User: The target is a DUF2922 domain-containing protein from Bombilactobillus, possibly one domain of it: MRVLQLGFKTQSGKKRSLSLKYIDQNLDAATVLQQMQAIAAAKLFVKNNEEIYFEPVSAKYVETKEVPLF
The starting binder is an antibody Fv, heavy then light chain, each numbered sequentially: VH: EVQLVESGGGLVQPGGSLRLSCAASGYTISDYFIHWVRQAPGKGLEWIGGILPGLSFSIFSPKFKGRFTISADTSKNTAYLQMNSLRAEDTAVYYCARLNGRSSYDYWGQGTLVTVSS VL: DIQMTQSPSSLSASVGDRVTITCRASSSIRSDRFHWYQQKPGKAPKLLIYSASNLESGVPSRFSGSRSGTDFTLTISSLQPEDFATYYCQQLFGGVTFGQGTKVEIK

Structure prediction before any mutation:
Amino acid sequence: MRVLQLGFKTQSGKKRSLSLKYIDQNLDAATVLQQMQAIAAAKLFVKNNEEIYFEPVSAKYVETKEVPLF
Amino acid sequence: EVQLVESGGGLVQPGGSLRLSCAASGYTISDYFIHWVRQAPGKGLEWIGGILPGLSFSIFSPKFKGRFTISADTSKNTAYLQMNSLRAEDTAVYYCARLNGRSSYDYWGQGTLVTVSS
Amino acid sequence: DIQMTQSPSSLSASVGDRVTITCRASSSIRSDRFHWYQQKPGKAPKLLIYSASNLESGVPSRFSGSRSGTDFTLTISSLQPEDFATYYCQQLFGGVTFGQGTKVEIK
């Protein structure tokens, strides 16, 4: 299963990510950036009195494989 | 010419359910939050929540979480508000509005009236 | 949780009057998260001023917005007949909160 992982810089300059499951597996970089910019512009996502999805910095699909040994 | 048009309002009994639609034209909804805001008769504006349809990413006022859900169908350029377990105090005009890059509602629909009465 | 308190709740004024409406935030907020809307009876709200002081396209220059500390002010320099409406302030910080509204009526 591939998870879309959106990386943001918080208002104080720390790293924060937003992970989305069950998302279109074929979004391109420009589309994802535009949607991340909408999240940042919403100004609704606040923790500890600062915006956490303040500035888009990265986006990736993450796939995890588990290989059991026993 | 961006337009938003709400539909699906009407008379419903307490405990009932209703789904409102917000049909958009003049732009593609995938890239903008659409918010739902309601106004009870003679009262002020109250934020319900919103969705960014391209990511199926929604946010709610804590007051409405659990009874209301927000969804979208990007192929129909339409957002939805599903309202369950309706009460008399849910009687209001329901608006959808687009959130722009300046965090303001630059386009609103005309509103659709929901009346919850026995 | 930020509360927005408008004053007055209503006012009566004559055409040509200078009208001032104040919205006070319960704690400090940024101007770029504060907006004013106008709503006429039976109509949807309309964006009037964004980011505390910037006129939305098509809004007459008699409208202005300003800020002093936690007090945000909407001013109509010379009230016109089409300005009789209810005005709402709005903030966005962790949620969306509107003021309770200020109804402007003809005297």
């Amino acid at each position: 299963m591939r998870v879309l992982q959106l990386g943001f810089k918080t208002q104080s300059g720390k790293k924060r990510s937003l992970s989305l499951k069950y998302i279109d597996q074929n979004l391109d970089a420009a589309t994802v950036l535009q949607q991340m910019q909408a999240i940042a512009a919403a100004k609704l996502f606040v923790k500890n009195n600062e915006e956490i999805y303040f500035e888009p910095v990265s986006a990736k699909y993450v796939e995890t494989k588990e290989v059991p040994l026993f | 010419e961006v337009q938003l048009v709400e539909s699906g309002g009407g008379l419903v009994q307490p405990g009932g359910s209703l789904r409102l639609s917000c049909a958009a034209s003049g732009y593609t909804i995938s890239d903008y939050f659409i918010h739902w805001v309601r106004q009870a008769p003679g009262k002020g504006l109250e934020w319900i929540g919103g969705i960014l349809p391209g990511l199926s990413f929604s946010i709610f006022s804590p007051k409405f979480k659990g009874r209301f859900t927000i969804s979208a169908d990007t192929s129909k350029n339409t957002a939805y508000l599903q309202m369950n377990s309706l009460r008399a105090e849910d009687t209001a005009v329901y608006y959808c509005a687009r959130l722009n890059g300046r965090s303001s509602y630059d386009y609103w629909g005309q509103g659709t009236l929901v009346t919850v009465s026995s | 949780d930020i509360q927005m308190t408008q004053s007055p709740s209503s006012l009566s004024a004559s055409v040509g009057d200078r009208v001032t409406i104040t919205c006070r935030a319960s704690s400090s907020i940024r101007s770029d998260r504060f907006h004013w809307y106008q709503q006429k009876p039976g109509k949807a709200p309309k964006l009037l001023i964004y980011s505390a002081s910037n006129l939305e396209s098509g809004v007459p220059s008699r409208f202005s917005g300003s800020r002093s500390g936690t007090d945000f002010t909407l001013t109509i320099s010379s009230l016109q007949p089409e300005d009789f409406a209810t005005y709402y302030c709005q903030q966005l910080f962790g949620g969306v909160t509107f003021g309770q509204g200020t109804k402007v009526e003809i005297k």
The structures and the verdicts on binding are all computed estimates of interface quality, and no experiment stands behind them.
The first trial is heavy-chain D31L/G101L/R102K. In the reference, Asp31 (CDR-H1) lies against target Gln34, Gly101 (CDR-H3) only grazes target Ala41, and Arg102 has no steady contact. Is this variant predicted to be the better binder here?

Advisor: Yes, predicted better. Leu31 still lies on target Gln34, Leu101 now covers target Gln37 and Ala38, and Lys102 stays out of contact. Light-chain Gly94 also gains a backbone-to-backbone hydrogen bond with target Lys43. Added nonpolar surface may help, but the three substitutions came together, so none can be credited alone. All three join the reference.

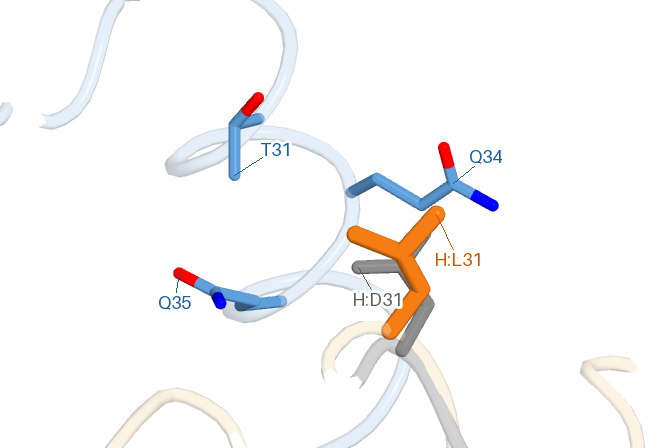
Heavy-chain D31L near target Thr31, Gln34 and Gln35, with the old side chain in gray, the new one in orange and the target in blue. Dashes in these pictures mark polar contacts in a single prediction; the text counts only contacts that most of the models share.

User: Next, heavy-chain F33V with light-chain L92R/G94K. Phe33 (CDR-H1) packs against target Ala38, Ile39, Ala42 and Phe45. In CDR-L3, Leu92 touches target Lys43 and Gly94 holds that backbone bond. Evaluate it: better binder, worse binder, or equivalent?

Advisor: Worse binder, by a large predicted margin. The model finds no arrangement it trusts, so the new contacts can't be read. Two added positive charges near target Lys43 and the loss of an aromatic ring are both plausible causes, but this trial can't separate them.

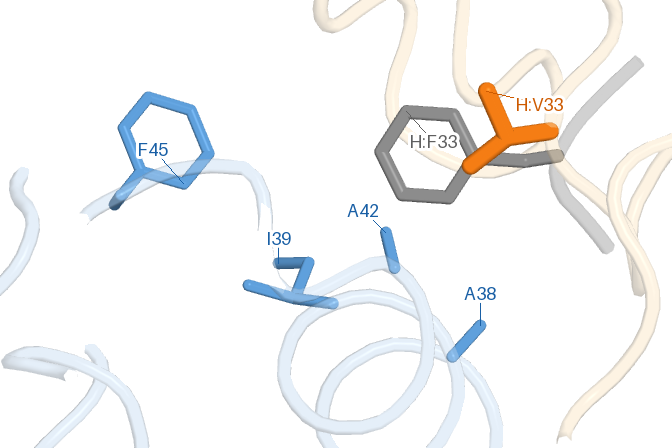
Heavy-chain F33V near target Ala38, Ile39, Ala42 and Phe45.

User: Now heavy-chain L52S/G54S with light-chain L92I. Leu52 (CDR-H2) packs on target Gln35, Ala38 and Ile39, Gly54 only brushes target Ile23 and Gln35, and Leu92 rests on target Lys43. Is binding to the target preserved in this variant?

Advisor: No, it's predicted to be greatly reduced. Ser52 hydrogen-bonds to target Gln35 but gives up Ala38 and Ile39. Ser54 packs on Gln35, and Ile92 shifts to target Ala42 and Leu44. Swapping a greasy side chain for a small polar one at 52 is a likely contributor, though the trial doesn't isolate it.

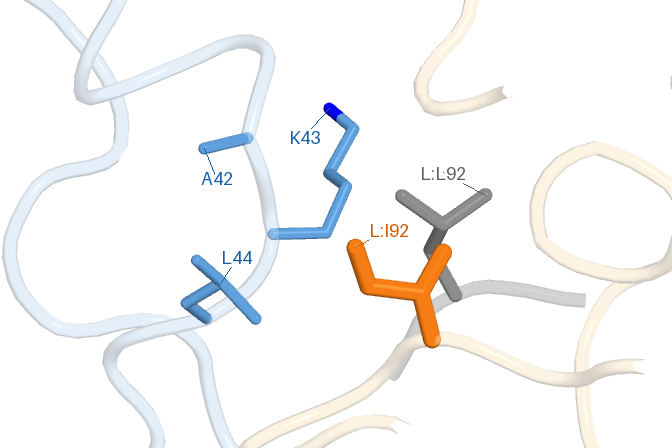
Light-chain L92I near target Ala42, Lys43 and Leu44.

User: Heavy-chain I59R is a single substitution. Ile59, in CDR-H2, packs on target Leu44 and Phe45. How's predicted binding affected?

Advisor: Positively. Arg59 keeps both contacts and adds a hydrogen bond from its side chain to the backbone of target Leu44. Heavy-chain Phe33 and His35 also come to rest on Leu44, while Phe33 gives up Phe45. The likely reason is that arginine offers polar bonding as well as packing. I59R joins the reference.

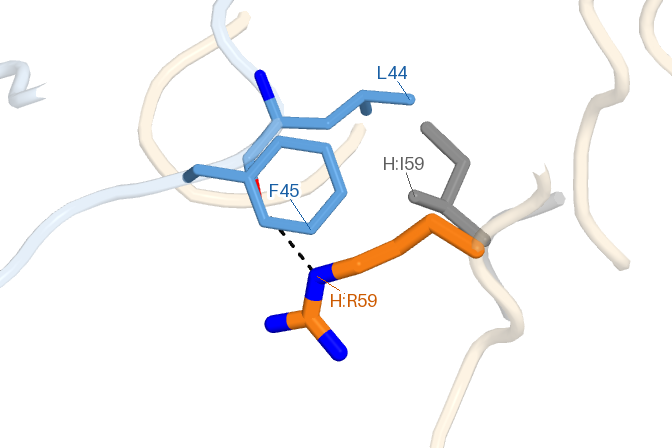
Heavy-chain I59R near target Leu44 and Phe45.

User: Take heavy-chain L55S/L101Y with light-chain R33S. Leu55 (CDR-H2) packs on target Leu20 and Gln35, and Leu101 on target Gln37 and Ala38. Arg33 (CDR-L1) forms a salt bridge with target Glu51 while lying against like-charged Lys43. How would this change the interaction with the target?

Advisor: It likely wouldn't change it; predicted binding is about the same. Ser55 makes only slight contact, with target Leu20, Tyr22 and Ile23. Tyr101 packs on Ala38 and its side chain hydrogen-bonds to the backbone of Gln34. Ser33 loses the salt bridge but hydrogen-bonds to Lys43, and light-chain Asp32 now pairs with Lys43. Gains may offset losses, but the separate effects are hidden. The reference stays as it was.

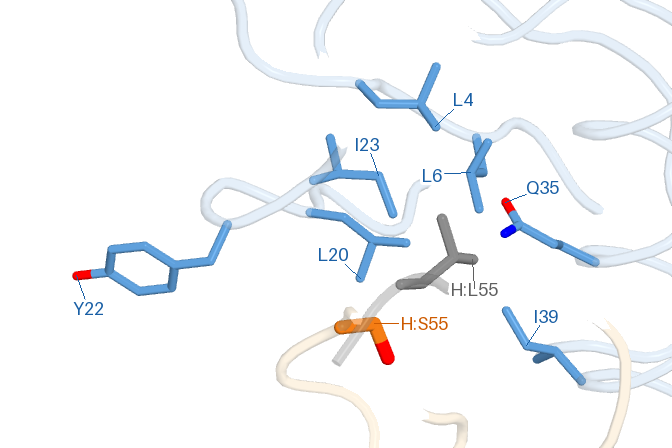
Heavy-chain L55S near target Leu4, Leu6, Leu20, Tyr22, Ile23, Gln35 and Ile39.

User: Light-chain D32S, then. In the reference itself, Asp32 (CDR-L1) has no steady contact with the target. Is the variant predicted to be the better binder here?

Advisor: No, predicted comparable. Ser32 makes no steady contact either, so removing the charge probably costs little because nothing on the target depends on it. The reference is unchanged.

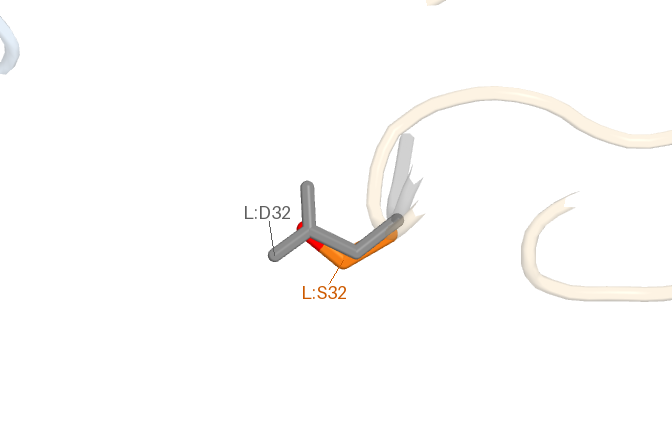
Light-chain D32S, with no target residue close enough to be drawn.

User: Evaluate heavy-chain G54H: better binder, worse binder, or equivalent? Gly54, in CDR-H2, barely meets target Gln35.

Advisor: Worse binder, by prediction. Yet His54 packs on target Leu27 and Gln35, and the backbone of heavy-chain Leu31 gains a hydrogen bond to target Gln34. The contacts don't explain the loss; more touching here simply doesn't bring a better prediction.

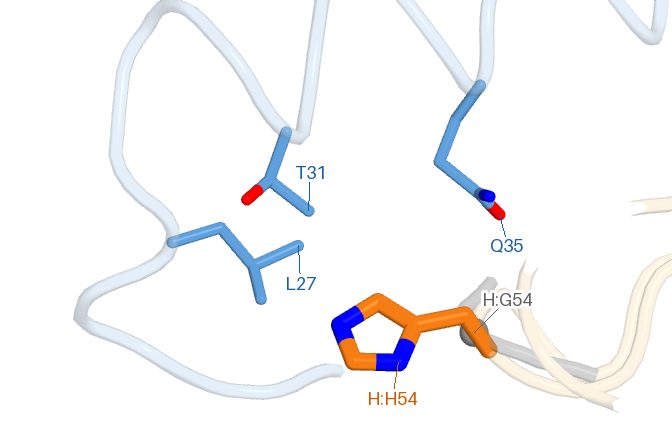
Heavy-chain G54H near target Leu27, Thr31 and Gln35.

User: Light-chain G94D puts an acid in CDR-L3, where Gly94 bonds backbone to backbone with target Lys43. Is binding to the target preserved?

Advisor: No, it's predicted to be reduced. Asp94 keeps the backbone bond and adds packing on target Val46, but neighboring light-chain Phe93 loses its contact with target Glu51. A side chain of any size may be unwelcome at this spot, which is an inference from glycine being the smallest residue.

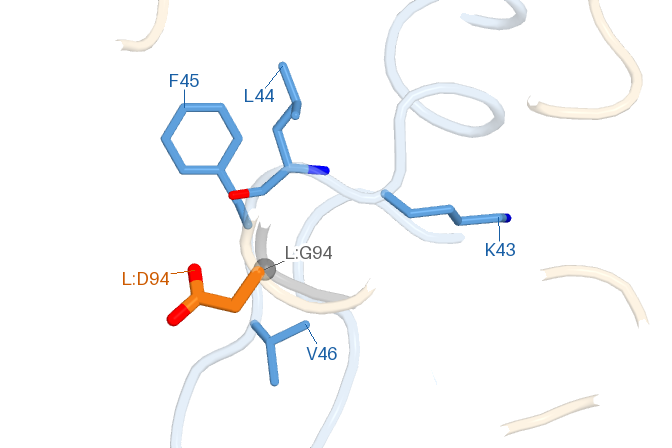
Light-chain G94D near target Lys43, Leu44, Phe45 and Val46.

User: How's predicted binding affected by heavy-chain F57L? Phe57, in CDR-H2, packs on target Leu18, Ile39 and Phe45.

Advisor: Positively. Leu57 keeps Ile39 and Phe45 but lets go of Leu18, and heavy-chain Phe33 regains its contact with Phe45. Perhaps the smaller side chain, still nonpolar, leaves Phe33 more room. F57L joins the reference.

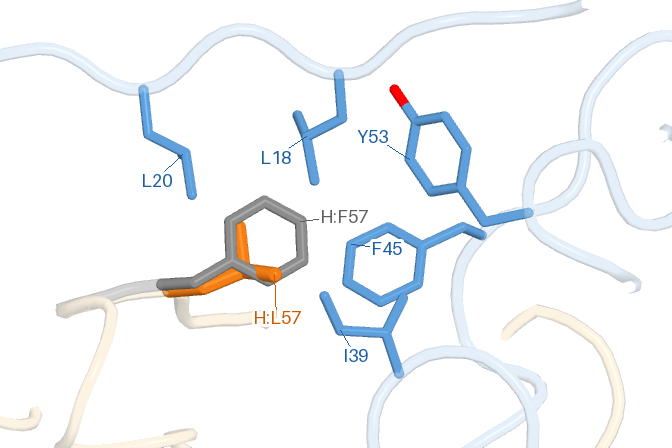
Heavy-chain F57L near target Leu18, Leu20, Ile39, Phe45 and Tyr53.

User: Next is heavy-chain S103D. The Ser103 side chain (CDR-H3) hydrogen-bonds to the backbone of target Ala41, and the residue packs on target Lys43. How would an acid change the interaction with the target?

Advisor: It would weaken it severely, by prediction. Asp103 only grazes Ala41 and Lys43, and the hydrogen bond is gone. Heavy-chain Leu101 also loses Gln37, while light-chain Leu92 gains Ala42. Opposite charges might have been expected to help beside Lys43, so losing serine's small, neutral fit is the likelier cause.

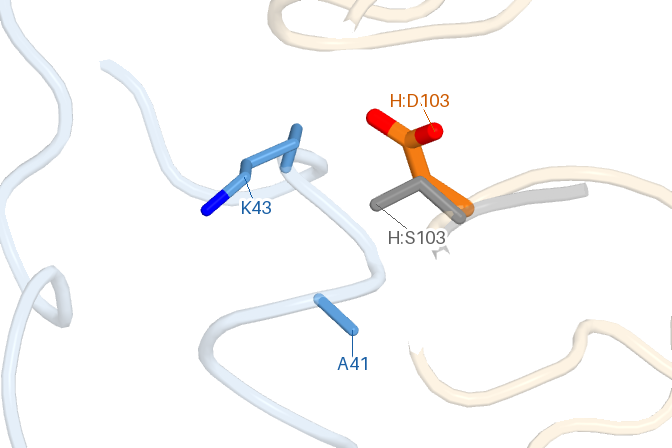
Heavy-chain S103D near target Ala41 and Lys43.

User: Heavy-chain F33I tests Phe33 alone. It now packs on target Ala38, Ile39, Ala42, Leu44 and Phe45. Is the variant predicted to be the better binder here?

Advisor: No, predicted far worse. Ile33 keeps only Ala38, and heavy-chain Leu52 loses its own contact with Ala38. Isoleucine is nonpolar too, so what seems to be missing is the broad aromatic ring.

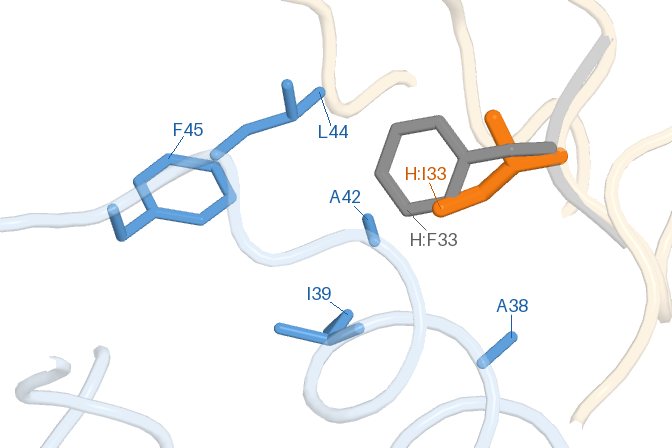
Heavy-chain F33I near target Ala38, Ile39, Ala42, Leu44 and Phe45.

User: Evaluate light-chain G94T: better binder, worse binder, or equivalent? Gly94 still has its backbone bond to target Lys43.

Advisor: Worse binder, by prediction. Thr94 keeps that bond and packs on target Val46, but light-chain Phe93 loses Glu51 and heavy-chain His35 loses Leu44. Threonine is uncharged, so the aspartate's charge can't be the whole story at 94; having a side chain at all looks like the common problem.

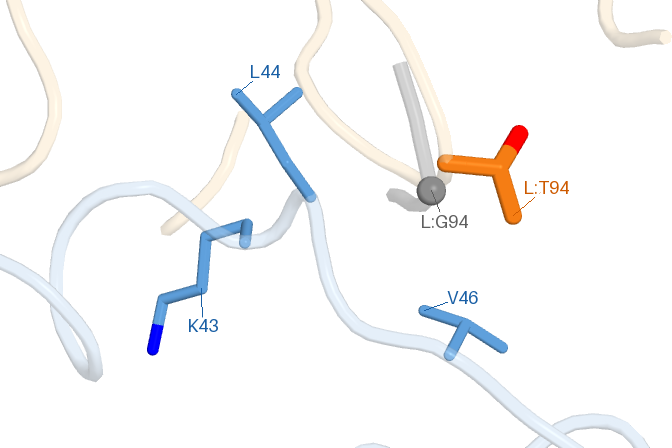
Light-chain G94T near target Lys43, Leu44 and Val46.

User: Is binding to the target preserved in light-chain R30K? Arg30, in CDR-L1, packs on target Gln11.

Advisor: Yes, essentially preserved in the prediction. Lys30 barely reaches Gln11, so that contact probably contributes little. The positive charge is the same in both. The reference stands.

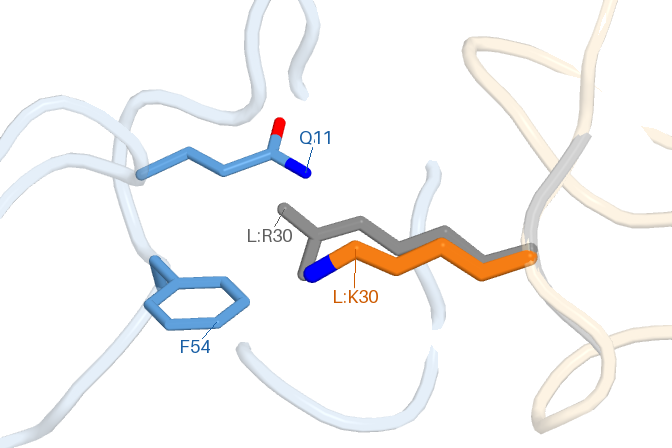
Light-chain R30K near target Gln11 and Phe54.

User: Heavy-chain L101E replaces a nonpolar CDR-H3 residue that packs on target Gln37 and Ala38. How's predicted binding affected?

Advisor: It isn't, really. Glu101 drops both contacts and just skims target Ala41, yet the prediction is about the same. Leucine's packing here therefore seems to matter little. The reference keeps Leu101.

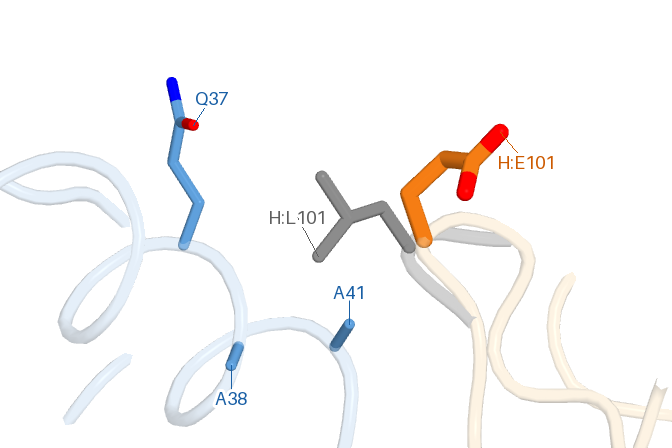
Heavy-chain L101E near target Gln37, Ala38 and Ala41.

User: How would heavy-chain L31S change the interaction with the target? Leu31, in CDR-H1, packs on target Gln34.

Advisor: It likely wouldn't change it, according to the prediction. Ser31 has only faint contact with target Thr31, Gln34, Gln35 and Ala38, and heavy-chain Leu101 loses Ala38. The site appears to tolerate a small polar residue as well as a larger nonpolar one. Leu31 stays in the reference.

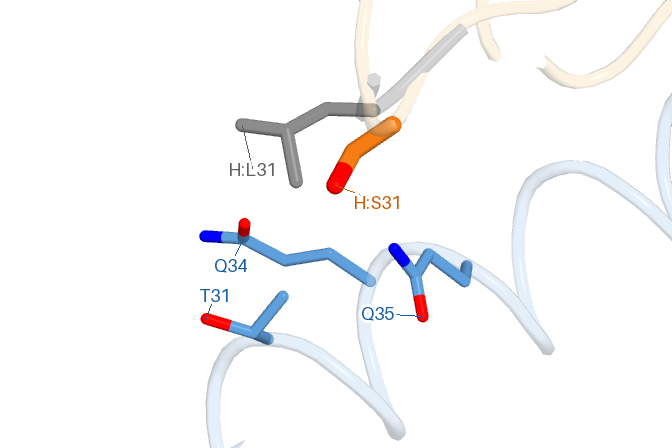
Heavy-chain L31S near target Thr31, Gln34 and Gln35.

User: Light-chain F93Y adds a hydroxyl to a CDR-L3 ring that packs on target Val46, Asn49 and Glu51. Is the variant predicted to be the better binder here?

Advisor: No, predicted comparable. Tyr93 still packs on Val46 and Glu51, and it hydrogen-bonds to Asn49 and to the backbone of Asn49 and Glu50. Both residues keep the aromatic ring, which may be what counts; the extra bonds bring no predicted gain. The reference is unchanged.

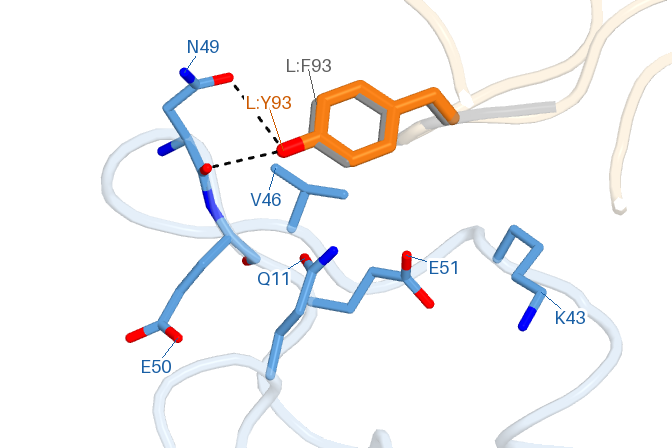
Light-chain F93Y near target Gln11, Lys43, Val46, Asn49, Glu50 and Glu51.

User: Consider heavy-chain L31S/F33W with light-chain R33H. Leu31 packs on target Gln34, Phe33 covers Ala38, Ile39, Ala42, Leu44 and Phe45, and light-chain Arg33 pairs with Glu51 beside Lys43. Evaluate it: better binder, worse binder, or equivalent?

Advisor: Equivalent, by prediction. Ser31 still packs on Gln34. Trp33 keeps all of Phe33's contacts except Ile39 and hydrogen-bonds to the backbone of Ala38. His33 packs on Lys43 and hydrogen-bonds to Glu51. Keeping an aromatic ring at heavy-chain 33 plausibly helps, though the combination can't prove it. The reference stays.

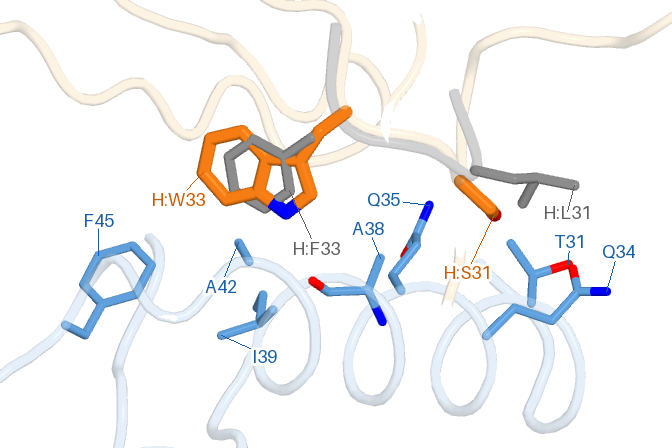
Heavy-chain L31S/F33W near target Thr31, Gln34, Gln35, Ala38, Ile39, Ala42 and Phe45.

User: Which design is best overall, then?

Advisor: The reference as it now stands: the starting Fv with heavy-chain D31L/F57L/I59R/G101L/R102K and an unchanged light chain. It is predicted to bind far better than the start, with a confidently modelled interface.
The final design, heavy then light chain: VH: EVQLVESGGGLVQPGGSLRLSCAASGYTISLYFIHWVRQAPGKGLEWIGGILPGLSLSRFSPKFKGRFTISADTSKNTAYLQMNSLRAEDTAVYYCARLNLKSSYDYWGQGTLVTVSS VL: DIQMTQSPSSLSASVGDRVTITCRASSSIRSDRFHWYQQKPGKAPKLLIYSASNLESGVPSRFSGSRSGTDFTLTISSLQPEDFATYYCQQLFGGVTFGQGTKVEIK

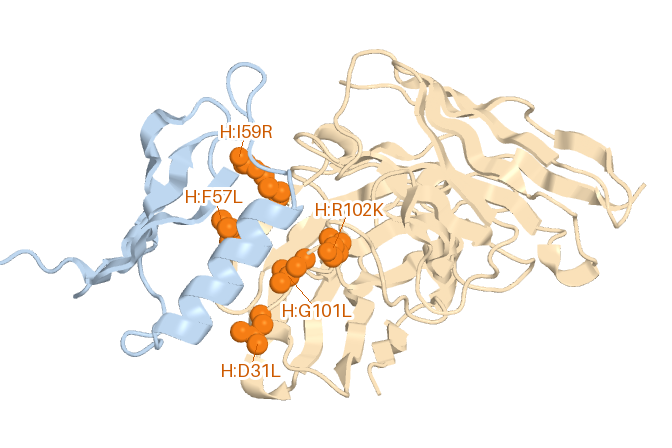
The whole final complex, with the target in pale blue, the binder in pale orange and the side chains that differ from the start as orange spheres.

User: So what does this target want from a binder?

Advisor: The predictions favor a nonpolar heavy-chain center against the target's Ala38, Ile39, Ala42, Leu44 and Phe45. Heavy-chain 33 carries most weight: keep it aromatic, since isoleucine alone is predicted to cost a great deal. Leucine suits 57, and arginine suits 59, where it can both pack and hydrogen-bond. Leucine at 52 is probably worth keeping, though its one test included other substitutions.

Around target Lys43, keep the small serine at heavy-chain 103 and avoid aspartate there. Keep glycine at light-chain 94, where aspartate and threonine each lower the prediction, and at heavy-chain 54, where histidine does.

Other positions look forgiving. Heavy-chain 31 and 101 and light-chain 30, 32 and 93 each accept the single substitution tried, though at 93 that was only one aromatic for another. Heavy-chain 55 and light-chain 33 changed without predicted loss, but only in combinations. The broader lesson is that extra contacts don't guarantee a better prediction; the right size and chemistry at a few central positions seem to matter more.